Interviewer: What is the target, and what does the binder look like before anything is changed?

Designer: The target is a Peptidase M15C domain-containing protein, and the sequence may cover only one domain of it. The binder is an 83-residue minibinder.

Target sequence: MYTLSQTSLDKLKGVHPNLVNFLKELILISPWDFKITAGVRTAAEQNLEYQKGRTLPGIKVTKVDGYKQKSNHQTKFDGLGYAADIGVLVKEKVIEKVKENGKEVEKEIEKTVYKGSWKDFHYYQDIYDTAKKAGLLEKYGIEWGGNCWKSFKDAPHWQIKGADKVAFK

Starting design: QELSDEERFDRALLEAFEEVRAAGLLDDSSRAGRARAGRALYDLLFDADVSFPLLGGNPGEDELEQYLDFFEEARERLRRIRQ

Co-folded model of the target and the binder:
Amino acid sequence: MYTLSQTSLDKLKGVHPNLVNFLKELILISPWDFKITAGVRTAAEQNLEYQKGRTLPGIKVTKVDGYKQKSNHQTKFDGLGYAADIGVLVKEKVIEKVKENGKEVEKEIEKTVYKGSWKDFHYYQDIYDTAKKAGLLEKYGIEWGGNCWKSFKDAPHWQIKGADKVAFK
Amino acid sequence: QELSDEERFDRALLEAFEEVRAAGLLDDSSRAGRARAGRALYDLLFDADVSFPLLGGNPGEDELEQYLDFFEEARERLRRIRQ
């Protein structure tokens, strides 16, 4: 049984209470641990995400610049953010080379590994399937970015159902 | 006429491969060359609204090469289905 850390709870400040309560309940039954990586974003914060793979290094992660187009992470008419992102955490055994008695030896250690590549989609699918089977999506009115658009998938992203139609301030 | 999400992905995938092939990006089998091809395919699919950007950031060459491997496997599955 997993729980949200204080750091994760802090990142949920200003997020719609139904989404916060959904995530708090979901993690208790989730097959994988996760952290909150994003909640409310300012326009400037959204623009920094937009710049990845454009003016900043990395790959493109959004088409929303934060100013001309606004993200569901930005505050709506009621002052709340309607989206939150998660990042899956898995404990894995890895082999590392360490020095013992002046010699380099291989040692098996356990690390918490953040699952953030395209090959990690199945972890996020598992979490969604759990939420759906438990009726939590309907209970809280939540939709998942991994299947809420026909041709675009954003596996970390969760939002209030209908968030796209909610007005900004 | 409405295309399914899978049909849209399949079409975009084949078009992206043709563009990357025509640009000569599939000719370099080194790790760096495969990473460049993987990045190019990712960018084309992202621009076509069919990309799977789990977590953005600054991927290394081995993550970008894995994108190429994934897209190659997907194309091979598509070819087998059409036979």

Interviewer: How does that starting design sit?

Designer: Helix 2 and the loop after it hold most of the contacts. On helix 2, the binder's R39, Y42, F46 and D47 meet the target's loop from G58 to K63, with F46 packing on K60, V61, T62, K63 and F152. In the binder's loop, D49 forms a salt bridge with the target's K63, and L55 packs on the target's G116 and P156. On helix 3, Q66, Y67 and F70 lie against the target's W118. Structures and binding outcomes alike are computed by a model, not measured, so whether any of these designs really binds is unknown.

Interviewer: The first variant carries Y42→G, F46→Y and D47→K on helix 2, plus Q66→D on helix 3. Does it bind the target more or less avidly?

Designer: Far less avidly, by prediction, so the starting design remains the current lead. Y42 packs on the target's I59, F46 fills the pocket around K60 to F152, D47 pairs with K60, and Q66 packs on W118 and K119. The model cannot place the variant reliably, so its new contacts are unreadable. One likely factor is charge: K47 would face the target's K60, like against like. The four mutations came together, so none can be blamed alone.

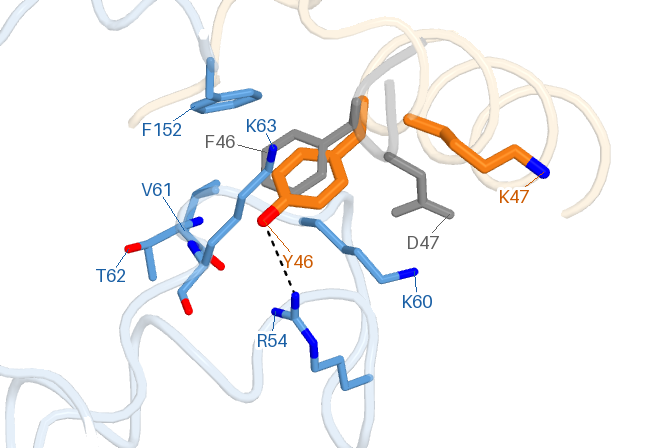
F46→Y and D47→K on the binder's helix 2, old side chains gray and new ones orange, near the target's R54, K60, V61, T62, K63 and F152 in blue. The close-ups each come from a single predicted structure, whose polar contacts are dashed; some don't hold up in repeat predictions, and the text doesn't count them.

Interviewer: Next, N58→M in the binder's loop. Does it hurt binding?

Designer: No, predicted binding is essentially unchanged, and the current lead stays. N58 only brushes the target's P57 and G58, whereas M58 packs on W118. Y42 also gains packing on K60, and Y67 on I59. Methionine is larger and greasier than asparagine, which probably explains the new contact, but the contacts don't show why it brings no gain.

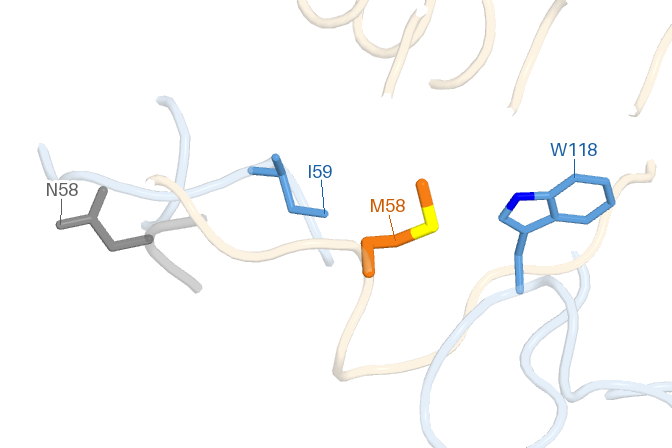
N58→M, with the old binder laid onto the new pose, near the target's I59 and W118.

Interviewer: What does E2→D, near the binder's start, do to the strength of the complex?

Designer: Nothing notable is expected, and the lead is kept. Neither E2 nor D2 holds a steady contact with the target. The swap also keeps the negative charge and only shortens the side chain, so a flat result is unsurprising.

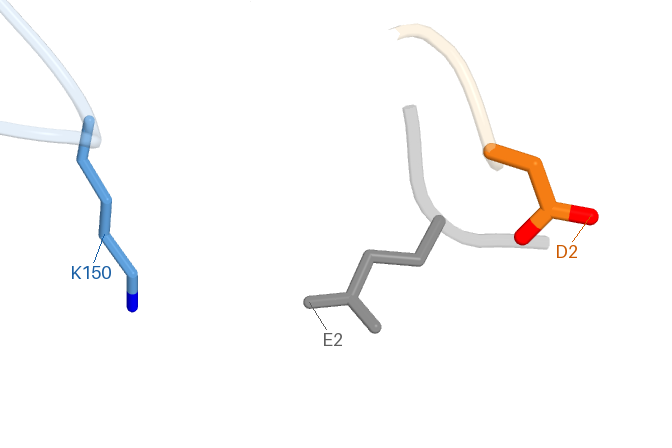
E2→D near the start of the binder, with the target's K150.

Interviewer: Now a variant with F46→Q on helix 2, L55→F in the loop, and L64→W and Y67→I on helix 3. Is it a favourable change for binding the target?

Designer: No, it is predicted to be strongly unfavourable, and it is dropped. In the lead, F46 packs on the target's K60 to K63 and F152, L55 on G116 and P156, and Y67 on W118, while L64 only grazes I59. The model finds no dependable pose for the variant. Putting polar glutamine where phenylalanine sits among so many residues may well contribute, but the set doesn't separate the four effects.

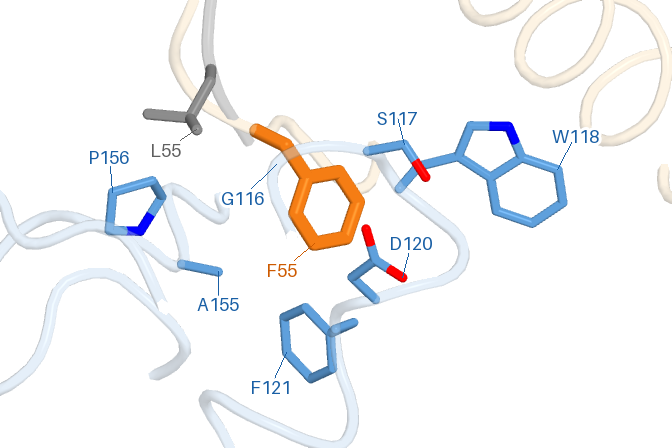
L55→F in the binder's loop, near the target's G116, S117, W118, D120, F121, A155 and P156.

Interviewer: Is it true that D5→M on helix 1, R39→N and F46→L on helix 2, and E63→D on helix 3 would together leave binding unaffected?

Designer: No, predicted binding would drop a long way, so the lead is unchanged. R39's side chain hydrogen-bonds to the backbone of the target's G58 and packs on I59, and F46 has its broad packing. D5 and E63 make only marginal contact. Again no pose can be trusted. Leucine is still greasy but lacks phenylalanine's ring, and asparagine lacks arginine's charge and reach; either loss could matter, and the data can't say which does.

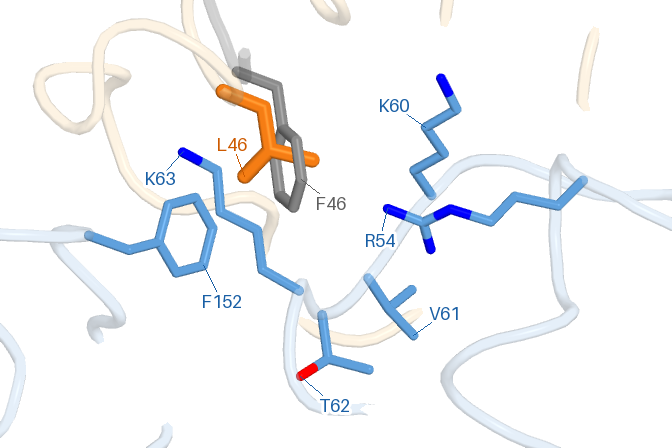
F46→L on the binder's helix 2, near the target's R54, K60, V61, T62, K63 and F152.

Interviewer: Another variant combines F46→W with three loop mutations, F52→M, L54→M and N58→D. Does it bind more or less avidly?

Designer: Apparently neither; modelled binding looks about the same, and the lead stands. W46 keeps all of F46's packing partners but loses the backbone hydrogen bond to the target's K63. M52 gains a backbone-to-backbone hydrogen bond with K153, M54 packs on F121, Y124, A155 and P156, and D58 packs on Y114. The whole pose shifts, and R39 loses its bond to G58. Gains and losses may roughly cancel. A large aromatic at 46 at least appears tolerable in this company.

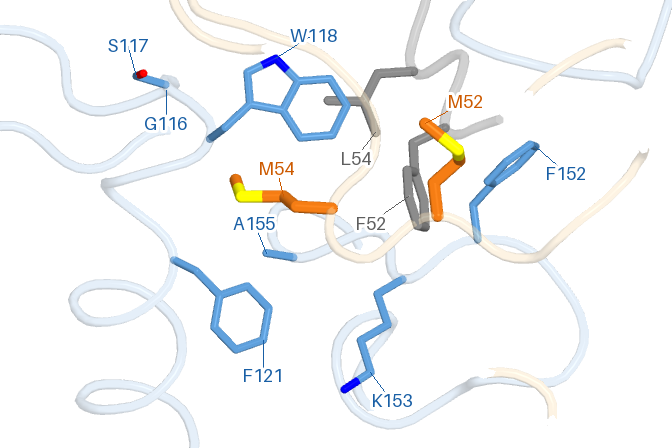
F52→M and L54→M, with the old binder laid onto the new pose, near the target's G116, S117, W118, F121, F152, K153 and A155.

Interviewer: Does the trio R8→V on helix 1, L55→A in the loop and Q66→E on helix 3 hurt binding?

Designer: No, the prediction is essentially level, and none of the three is carried forward. A55 still packs on the target's G116 and adds a backbone-to-backbone hydrogen bond there, but the contact with P156 goes, as expected of a smaller side chain. E66 trades packing on W118 and K119 for a salt bridge with K119, a sensible match of opposite charges. V8 merely brushes K150.

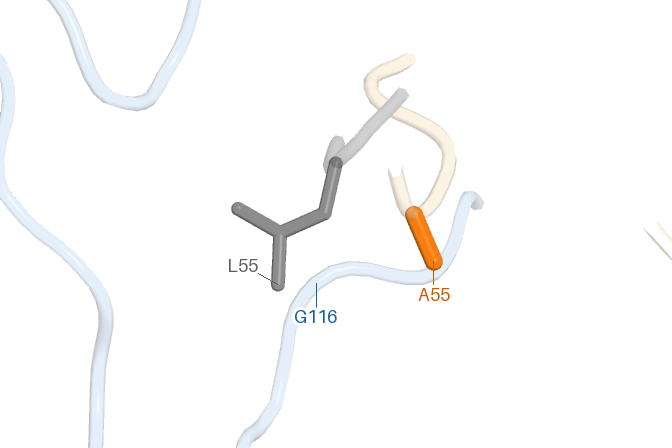
L55→A, with the old binder laid onto the new pose, near the target's G116.

Interviewer: What do F9→L on helix 1, A40→K on helix 2 and L54→I in the loop do to the strength of the complex?

Designer: Together they are predicted to strengthen it, plainly though not dramatically. All three are carried forward in the new current lead. Positions 9 and 40 touch nothing on the target before or after. L54 only skims D154, A155 and P156, while I54 packs on V61 and F152 and forms a backbone-to-backbone hydrogen bond with K153. Greasy isoleucine against valine and phenylalanine is a good match, so position 54 is the likeliest source, though the trio isn't separated.

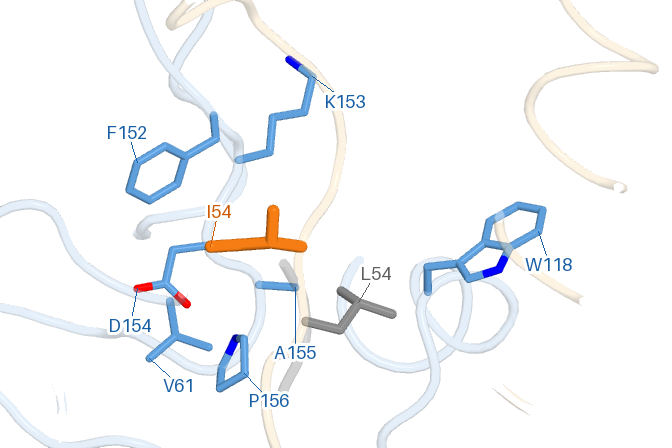
L54→I in the binder's loop, near the target's V61, W118, F152, K153, D154, A155 and P156.

Interviewer: On that new lead, is E73→W on helix 3 a favourable change for binding the target?

Designer: Yes, very favourable by prediction, and as a single mutation it earns the credit itself. It becomes part of the current lead. E73 has no steady contact, but W73 packs on the target's W118. Y42 now reaches K60 and W118 too, and S51 hydrogen-bonds to the backbone of S151. R39 and D5 lose contacts, evidently at little cost. The likely reason is one large aromatic meeting another where a charged side chain was idle.

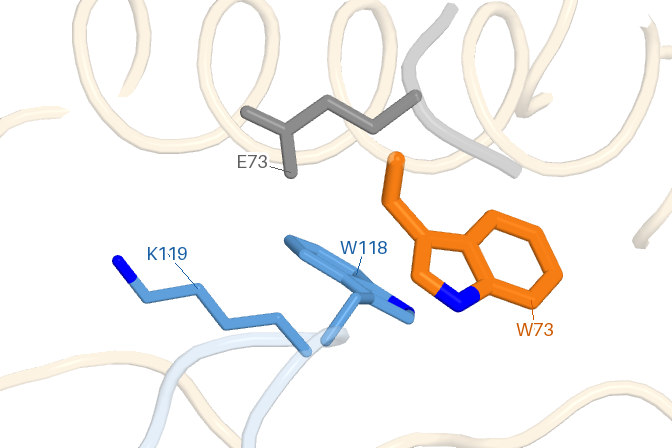
E73→W, with the old binder laid onto the new pose, near the target's W118 and K119.

Interviewer: Is it true that adding D27→A, G38→A, L55→F and D62→S would leave binding unaffected?

Designer: No, predicted binding would rise, by a clear step, and all four join the current lead. Positions 27, 38 and 62 have no steady target contact in either version. L55 already packs on G116, S117, D120, F121, Y124 and A155; F55 gives up D120 but adds W118 and P156. A bigger aromatic side chain in a partly aromatic pocket is a reasonable explanation, although the other three could contribute. L55→F also appeared in an earlier failed set, so it evidently wasn't enough to rescue that one.

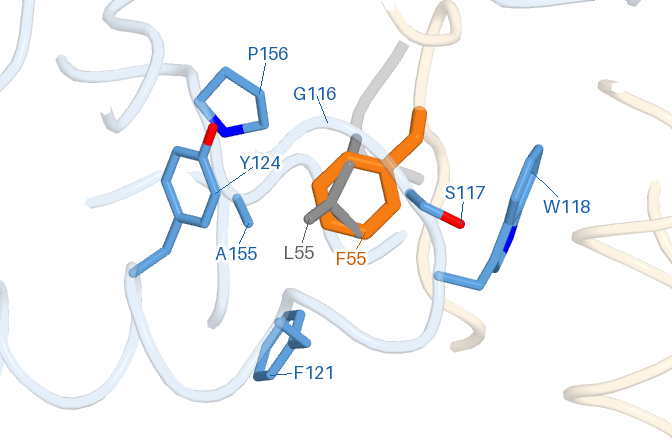
L55→F in the binder's loop, near the target's G116, S117, W118, F121, Y124, A155 and P156.

Interviewer: With F70→D on helix 3, does the binder bind more or less avidly?

Designer: Far less avidly, according to the model, so F70 stays. This is a single mutation, so the verdict belongs to it. F70 packs on the target's W118. D70 still touches W118 and even hydrogen-bonds to it, and R39 and D47 regain polar contacts with G58 and K60. None of that compensates, probably because a small charged group is a poor substitute for an aromatic ring beside tryptophan.

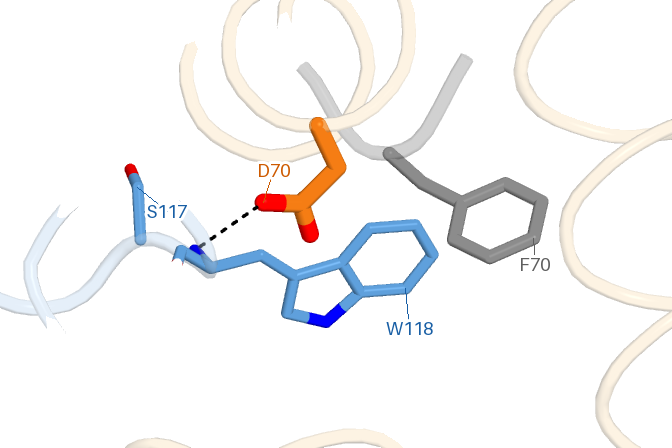
F70→D on the binder's helix 3, near the target's S117 and W118.

Interviewer: Does Y67→F, also on helix 3, hurt binding?

Designer: No, predicted binding is essentially unchanged, and the lead keeps Y67. Its side chain hydrogen-bonds to the backbone of the target's G58 and packs on I59. F67 has no hydroxyl, so that bond goes while the packing stays. R39 picks up a bond to the same backbone, which may make up the difference.

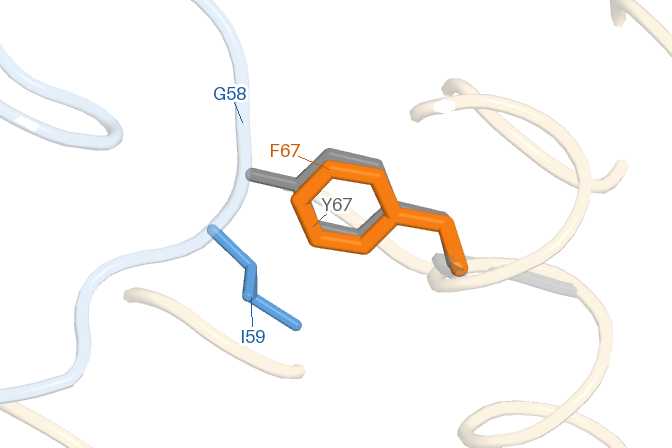
Y67→F on the binder's helix 3, near the target's G58 and I59.

Interviewer: What do E2→P and S4→T near the start, with L41→I on helix 2, do to the strength of the complex?

Designer: They are predicted to weaken it severely, and the lead is retained. None of the three positions touches the target before or after. Elsewhere, P53 loses its backbone hydrogen bond to W118 and N58 its contacts with G116, while R39, F46 and D47 gain some. The contacts don't really explain so large a fall.

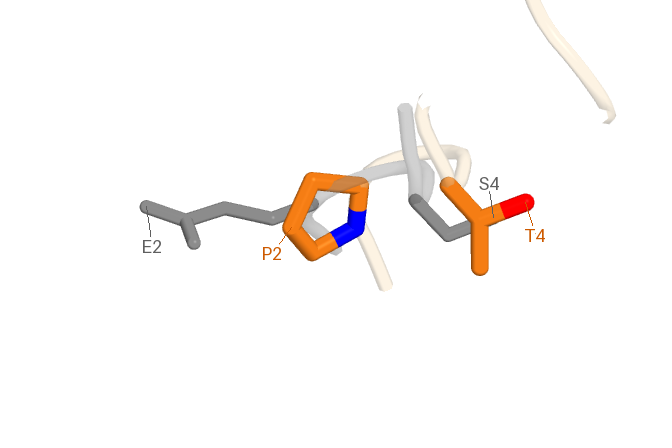
E2→P and S4→T, with the old binder laid onto the new pose; no target residue is close enough to be drawn.

Interviewer: Is D69→E on helix 3 a favourable change for binding?

Designer: Neutral, by prediction, so D69 remains in the lead. D69 skims the target's S117 and W118, while the longer E69 hydrogen-bonds to S117. The charge is the same, and one extra polar contact at this spot seems to add little.

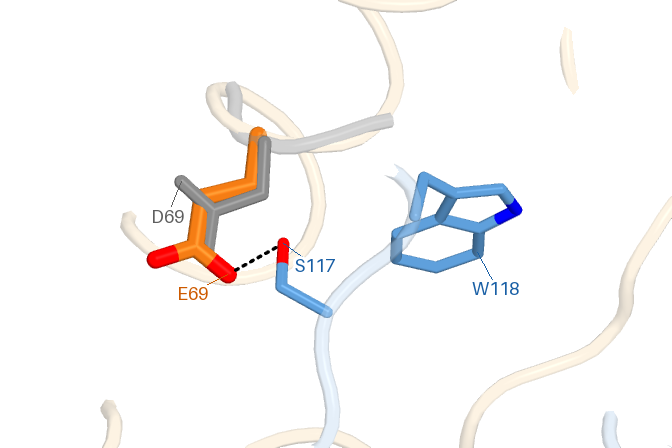
D69→E on the binder's helix 3, near the target's S117 and W118.

Interviewer: Would E6→K on helix 1, Y42→K on helix 2 and F70→L on helix 3 leave binding unaffected?

Designer: No, predicted binding would drop sharply, and the lead holds. E6 forms a salt bridge with the target's K153, Y42 packs on I59, K60 and W118, and F70 packs on W118. The variant has no pose worth reading. Two new lysines near target lysines would probably repel, and a ring is lost at both 42 and 70, but the shares can't be divided.

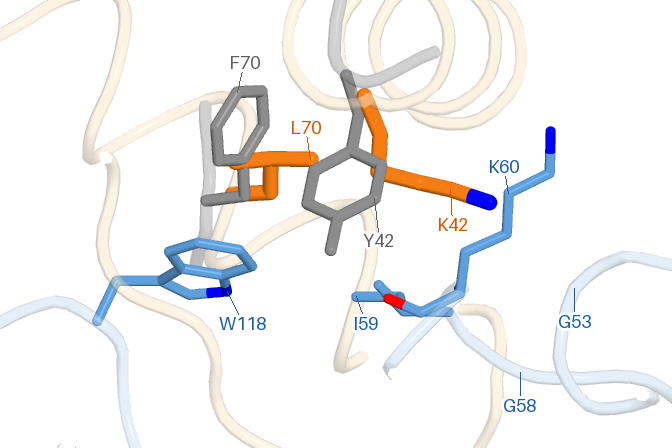
Y42→K and F70→L, near the target's G53, G58, I59, K60 and W118.

Interviewer: Which design is the best overall, then?

Designer: The lead that came out of the L55→F set. It differs from the start by F9→L, D27→A, G38→A, A40→K, L54→I, L55→F, D62→S and E73→W, and is predicted to bind far better.

Final design: QELSDEERLDRALLEAFEEVRAAGLLADSSRAGRARAARKLYDLLFDADVSFPIFGGNPGESELEQYLDFFEWARERLRRIRQ

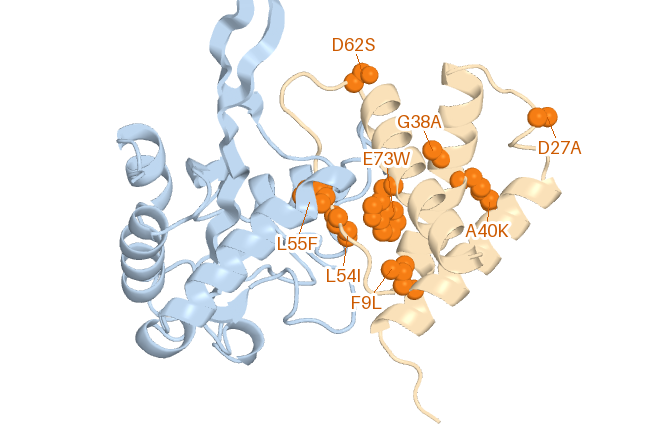
The whole final complex, target in pale blue and binder in pale orange, with the side chains that differ from the start as orange spheres.

Interviewer: What does this target want from a binder?

Designer: The predictions favor aromatic side chains around the target's W118. F70 and W73 both pack there, and the two single mutations, F70→D and E73→W, give the clearest evidence. F55 suits the neighbouring pocket of F121, Y124 and P156, though its benefit was seen only in company.

At the G58 to K63 loop, keep Y42 and F46. Every set that replaced Y42 fared badly, as did those putting tyrosine, glutamine or leucine at 46; only tryptophan there held level, always with other mutations present. Position 67 accepts phenylalanine for tyrosine. Position 54 seems to favor a greasy side chain such as isoleucine, reaching V61 and F152.

The target's lysines call for negative partners: D49 with K63, and E6 with K153. Adding lysine at 6, 42 or 47 looks risky, though each was tried only within a failing set. Avoid a charge in place of F70, and don't expect an extra polar contact to pay by itself, as D69→E shows. Finally, don't assume that positions away from the interface are free to change: E2→D is harmless, yet the set with E2→P fails for reasons the contacts leave open.